Engineer: The target is a DUF4304 domain-containing protein from Bacteroidota.

Target sequence: MAKCDPITYEGVTRQIFEGLKQELEAKGFSVPGPSGIISGPFSIQVEYDWSEGNQTLYTRVVDKSFFVPCSQIHDQLSQALNKYIA

Starting minibinder: DRASRQLNAVMRYAKRLEAQAEEIPSEELLRGYDRALRMLKRLRRHFKRILRRGEARGAEAKMLRFFVEQLGLVIESLKRFIAAKRAEHAAAQ

Analyst: All structures and binding changes here are computed predictions, unconfirmed by measurement.

Engineer: Binder Q70, in helix 3, touches target F42 and Q76 and hydrogen-bonds to target Q72. How does Q70→N affect affinity?

Analyst: No discernible effect is predicted, so Q70 stays. N70 keeps only the contact with target F42, suggesting that the longer reach of glutamine adds little.

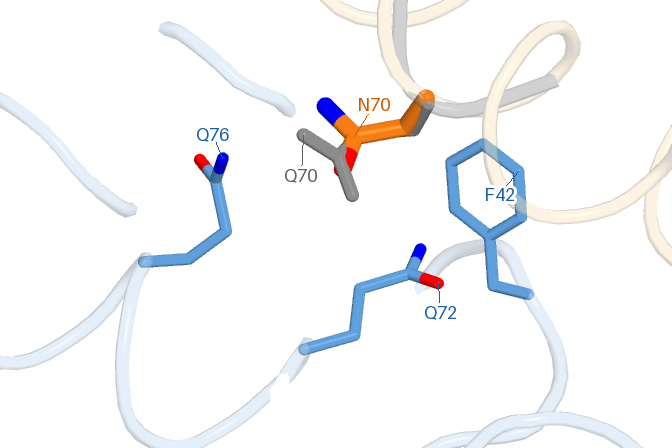
Q70→N beside target F42, Q72 and Q76, with the old side chain gray, the new one orange and target residues blue. These views use one predicted model apiece and draw its polar contacts as dashes; the text follows the consensus of the predictions, so the two can differ.

Engineer: Binder K62, in helix 3, rests against target A26. Would K62→Y improve on the parent sequence?

Analyst: Yes, a predicted improvement, and it carries forward. Y62 still meets target A26 and adds a hydrogen bond to target E23. A ring tipped with a hydroxyl probably suits this partly polar patch.

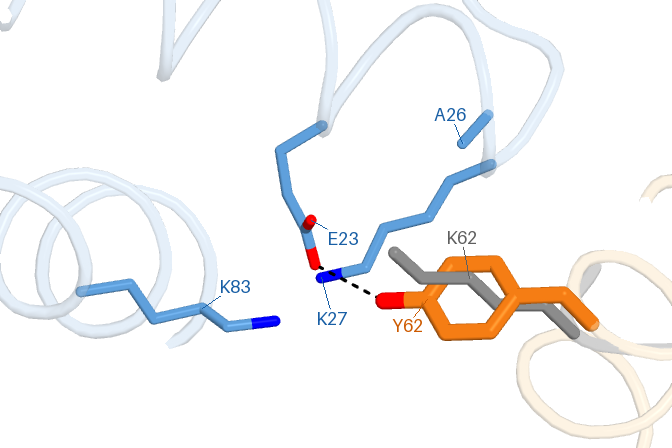
K62→Y with target E23, A26, K27 and K83.

Engineer: The binder's F66, in helix 3, lies against target K27, F29 and Q76. What does F66→I do to the interaction?

Analyst: It greatly loosens the modelled interaction, so we keep phenylalanine. Isoleucine reaches only target K27, and binder Y62 and Q70 lose hydrogen bonds, though binder S77 gains one. The shorter, branched side chain seems unable to span the same surface.

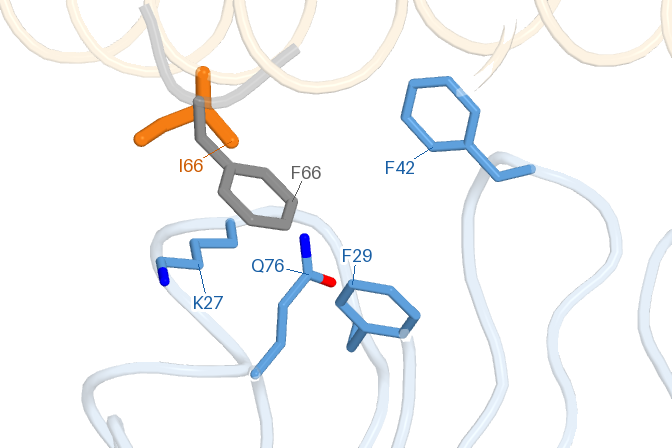
Binder F66→I with target K27, F29, F42 and Q76.

Engineer: In helix 1, binder N8 bonds to the backbone of target G40, F42 and S43 and touches P41, while binder E18 meets target F66. Is binding better or worse with N8→Y and E18→F, plus Q70→Y beside target Q72?

Analyst: Far worse, by prediction, and none is kept. The mutant cannot be placed reliably on the target. Three new rings may crowd the interface, but no single replacement can be blamed.

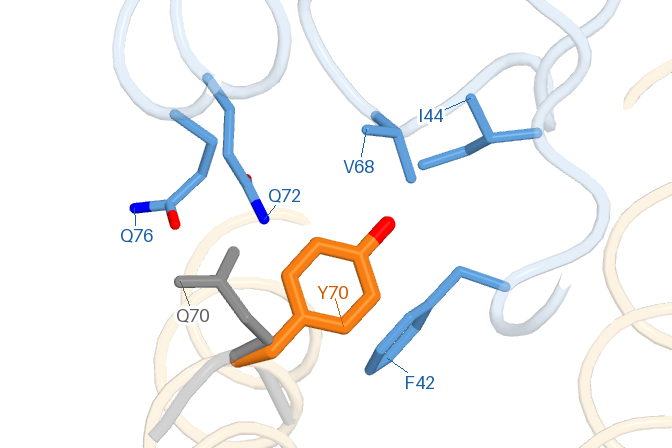
Q70→Y, with the mutant overlaid on the earlier design's pose, near target F42, I44, V68, Q72 and Q76.

Engineer: Binder N8 holds that target backbone, binder Y62 meets target E23 and A26, and binder F67 in helix 3 touches target P41. With N8→V, Y62→K and F67→D, would binding remain the same?

Analyst: No, it is expected to fall sharply, so the parent sequence stands. V8 and K62 make no lasting contact, and D67 only grazes target F42. Undoing the helpful tyrosine probably contributes, as may losing the backbone bonds and putting a charge near a nonpolar ring.

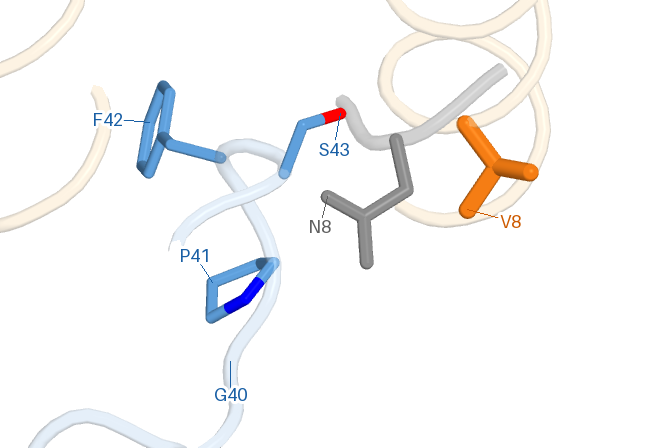
N8→V with target G40, P41, F42 and S43.

Engineer: Binder F81, in helix 3, contacts the target's loop residues F66 and F67. Is F81→V likely to gain or lose affinity?

Analyst: A gain is predicted, and V81 joins the parent sequence. It touches both rings, while binder K15 gains a bond to the target S43 backbone and binder Y62 settles against target E23. The local contacts don't explain the gain; the binder may sit a little differently.

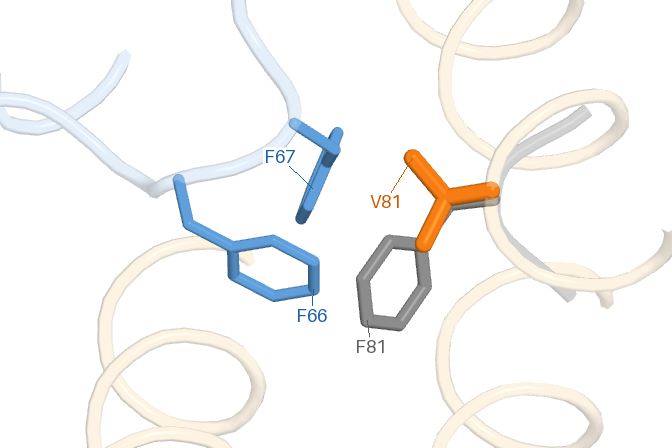
F81→V with target F66 and F67.

Engineer: Binder L40, in helix 2, leans on target F67. What is the effect of L40→P?

Analyst: Predicted affinity decreases, so L40 remains. Proline has no stable target contact, and binder K15 loses its backbone bond, though other contacts form. Lacking a backbone amide hydrogen, proline may also disturb the helix.

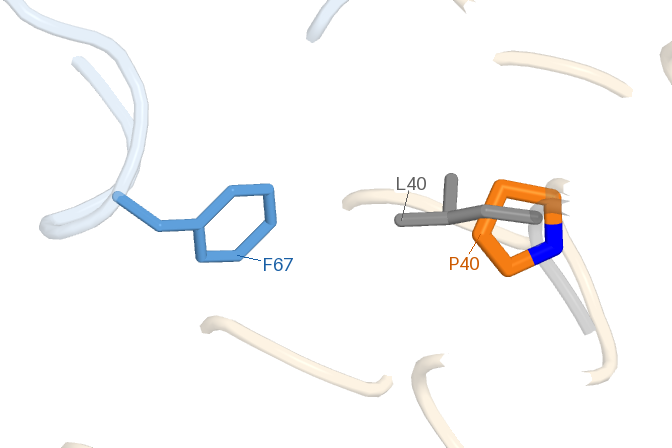
L40→P with target F67.

Engineer: Back to binder Q70, against target F42, Q72 and Q76. Would Q70→F be an improvement?

Analyst: No, it is a lateral change in the predictions and isn't adopted. The ring also reaches target I44 and V68 but gives up the hydrogen bond to target Q72. Extra packing may merely offset losses here and elsewhere.

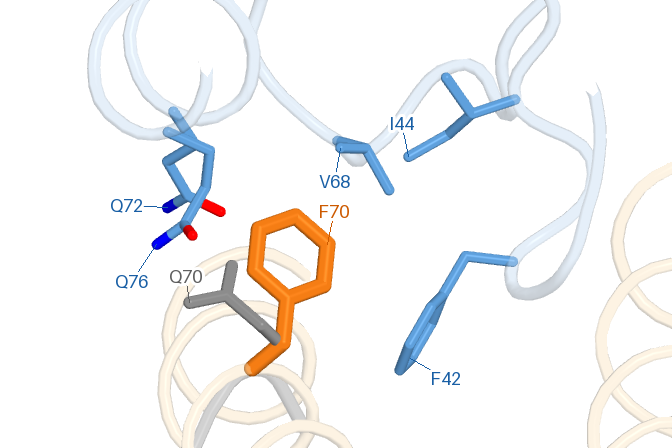
Q70→F with target F42, I44, V68, Q72 and Q76.

Engineer: Binder L71, in helix 3, sits against target F42. What does L71→F do?

Analyst: It loosens the predicted interaction, and we keep L71. Although larger, F71 hardly meets target F42, which suggests that the ring fits poorly in leucine's space.

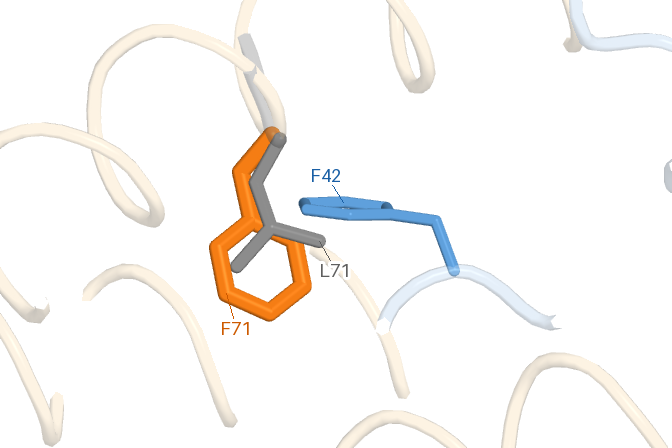
L71→F with target F42.

Engineer: Binder A36, in helix 2, has no consistent target contact. Is binding better or worse after A36→L?

Analyst: Better, as modelled, and L36 is kept. It reaches target F66 and F67, and binder L78 now meets target F66 too. Covering those rings apparently outweighs the backbone bonds that binder N8 loses to target F42 and S43.

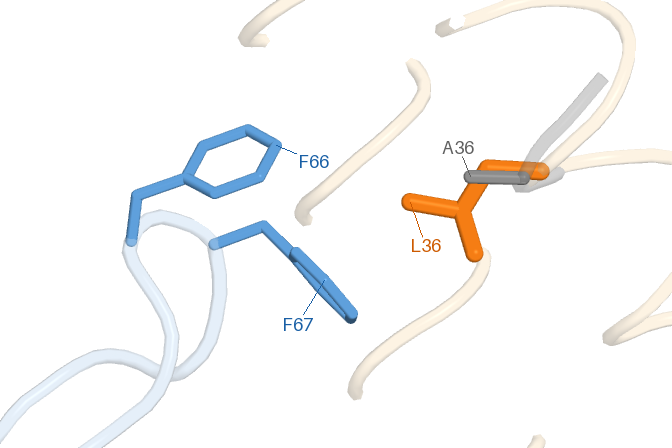
A36→L with target F66 and F67.

Engineer: Binder V81 touches the same two target rings. If V81→F were the only difference from the parent sequence, would binding stay the same?

Analyst: Yes, it is expected to, and V81 stays. Phenylalanine contacts both rings as well. Valine's earlier advantage seems to depend on context, perhaps fading once binder L36 covers this patch.

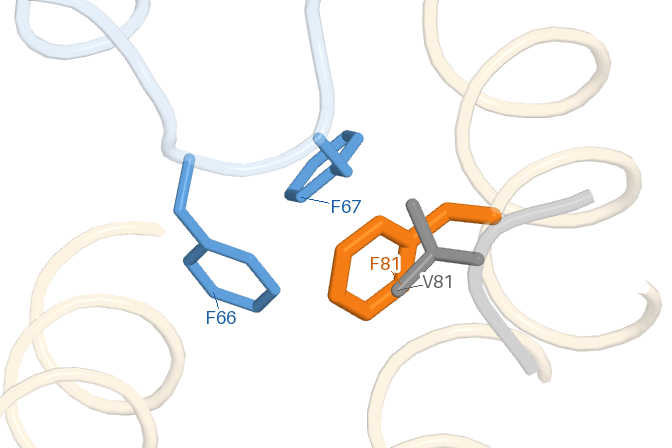
V81→F with target F66 and F67.

Engineer: Binder V74, in helix 3, meets target F67 and V68. Does V74→Y gain or lose affinity?

Analyst: Likely neither; predicted affinity holds, and the parent sequence is unchanged. Y74 adds target F42, but binder M11 and A14 lose target F67 and binder Y62 loses its bond to target E23, so the changes may cancel.

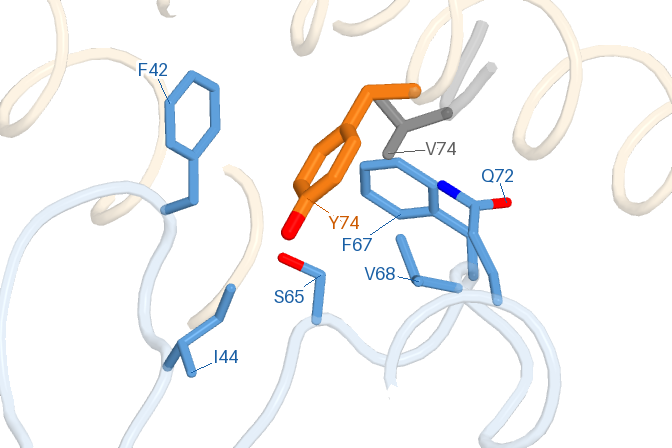
V74→Y with target F42, I44, S65, F67, V68 and Q72.

Engineer: Binder S77, in helix 3, just brushes target F67 and P69. How does S77→N affect affinity?

Analyst: There is no clear computed effect, so serine stays. N77 rests on target P69 and hydrogen-bonds to target Q72. That bond may be worth little more than the bonds to water it replaces.

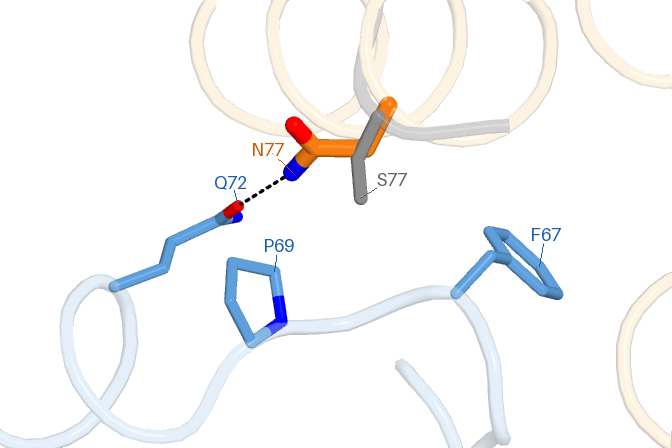
S77→N with target F67, P69 and Q72.

Engineer: Binder K15, in helix 1, forms a salt bridge with target D63. In helix 3, binder L73 touches target Q72, and binder V74 touches target F67 and V68. Would K15→G, L73→R and V74→P together improve things?

Analyst: No, a predicted setback, and all are dropped. G15 loses the bridge, although R73 forms one with target D75 and bonds to target S71. P74 keeps valine's partners and adds target Q72. Glycine and proline may destabilize their helices, but the three effects can't be separated.

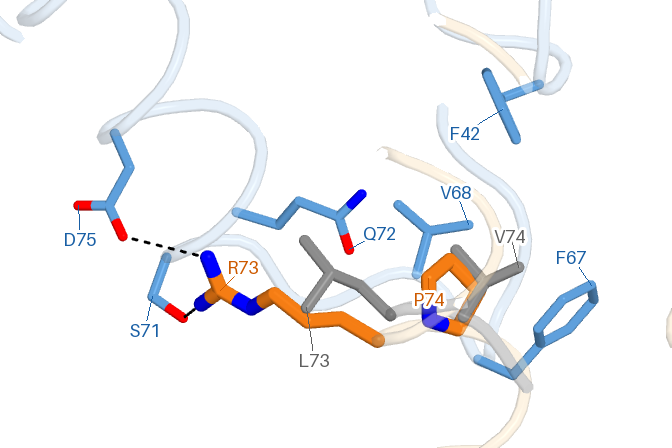
V74→P and L73→R with target F42, F67, V68, S71, Q72 and D75.

Engineer: Binder L36 covers target F66 and F67. What does L36→I do to the interaction?

Analyst: Nothing notable in the prediction, so L36 remains. I36 touches only target F67, while binder V74 picks up target F42. A similarly sized nonpolar side chain seems sufficient.

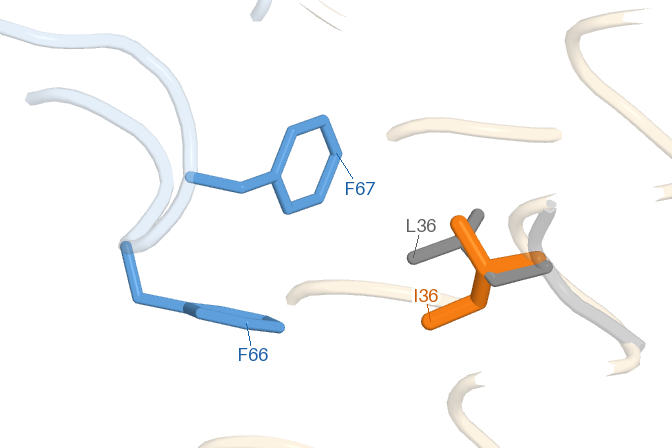
L36→I with target F66 and F67.

Engineer: Binder N8 now only skims target P41. Binder M11, in helix 1, meets target F42 and F67, and binder V74 meets target F67 and V68. Better or worse after N8→D, M11→F and V74→M?

Analyst: Better predicted binding, and all three carry forward. D8 makes no persistent contact. F11 adds target S65, M74 adds target F42 and Q72, and the backbone of binder Q70 bonds to target Q72. Fuller packing between the target's loops is a plausible cause, though the credit belongs to the set.

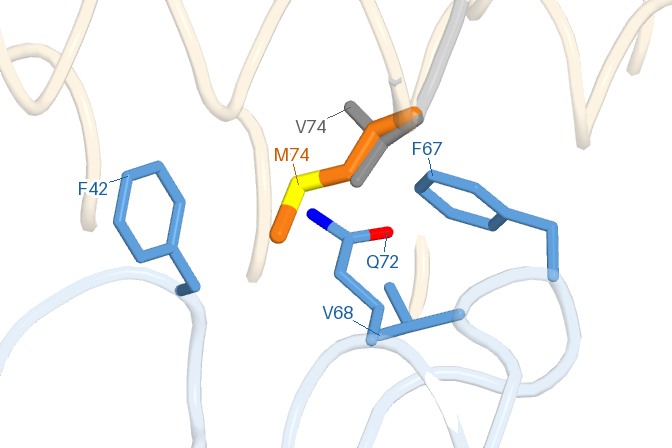
V74→M with target F42, F67, V68 and Q72.

Engineer: Binder M63, in helix 3, lies along target K27. With M63→Y alone, would binding remain the same?

Analyst: Yes, as computed, and M63 stays. Tyrosine also lies on target K27, while binder Y62 loses a bond to target K83. Either side chain can presumably cover the lysine's hydrocarbon stem.

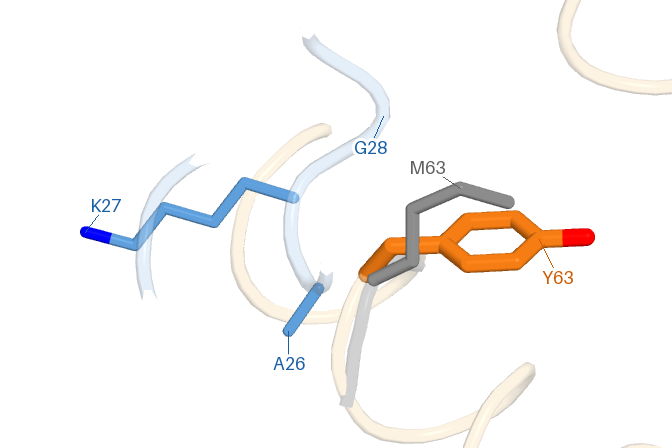
M63→Y with target A26, K27 and G28.

Engineer: Binder F11 spans target F42, S65 and F67. Is the F11→V mutant likely to gain or lose affinity?

Analyst: It is predicted to lose affinity, so F11 is retained. Valine touches target F42 and S43 but misses S65 and F67, and binder Q70, M74 and L78 each lose a contact. It is probably too short to bridge the two loops.

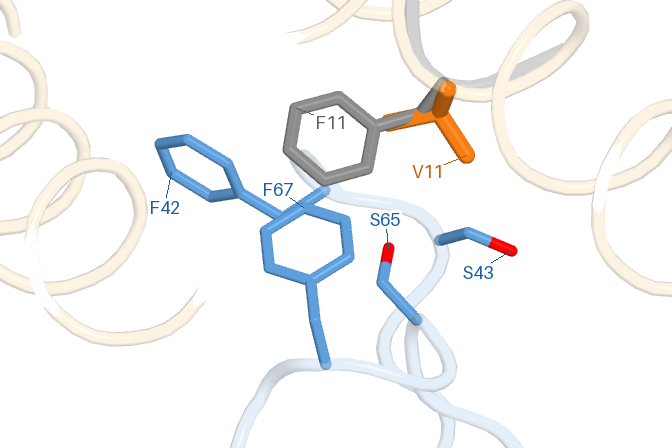
F11→V with target F42, S43, S65 and F67.

Engineer: Which design is best overall?

Analyst: The one carrying N8→D, M11→F, A36→L, K62→Y, V74→M and F81→V, which is predicted to bind far better than the start.

Final sequence: DRASRQLDAVFRYAKRLEAQAEEIPSEELLRGYDRLLRMLKRLRRHFKRILRRGEARGAEAYMLRFFVEQLGLMIESLKRVIAAKRAEHAAAQ

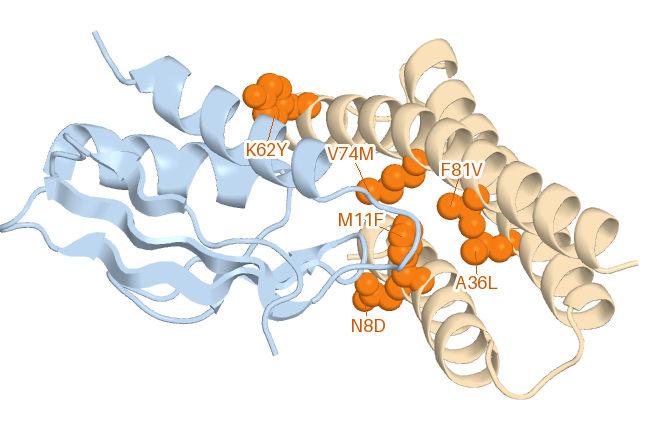
The final complex, with the target pale blue, the binder pale orange and side chains that differ from the start as orange spheres.

Engineer: What does this target want from a binder?

Analyst: The predictions favor nonpolar cover for the target's loop rings F42, F66 and F67. On the binder, that means a large side chain such as phenylalanine at 11, leucine or isoleucine at 36, and leucines at 40 and 71, supported by M74, L78 and valine or phenylalanine at 81. Along target E23 to F29, they favor aromatic binder residues, tyrosine at 62 and phenylalanine at 66.

Binder positions 63, 70 and 77 tolerate the single replacements tried, and extra contacts alone don't ensure a gain. The predictions argue against shrinking binder 11 or 66, a ring at 71, or proline in the contact helices. They also lean toward keeping binder F67 and the salt bridge from binder K15 to target D63, though that evidence comes only from combined replacements.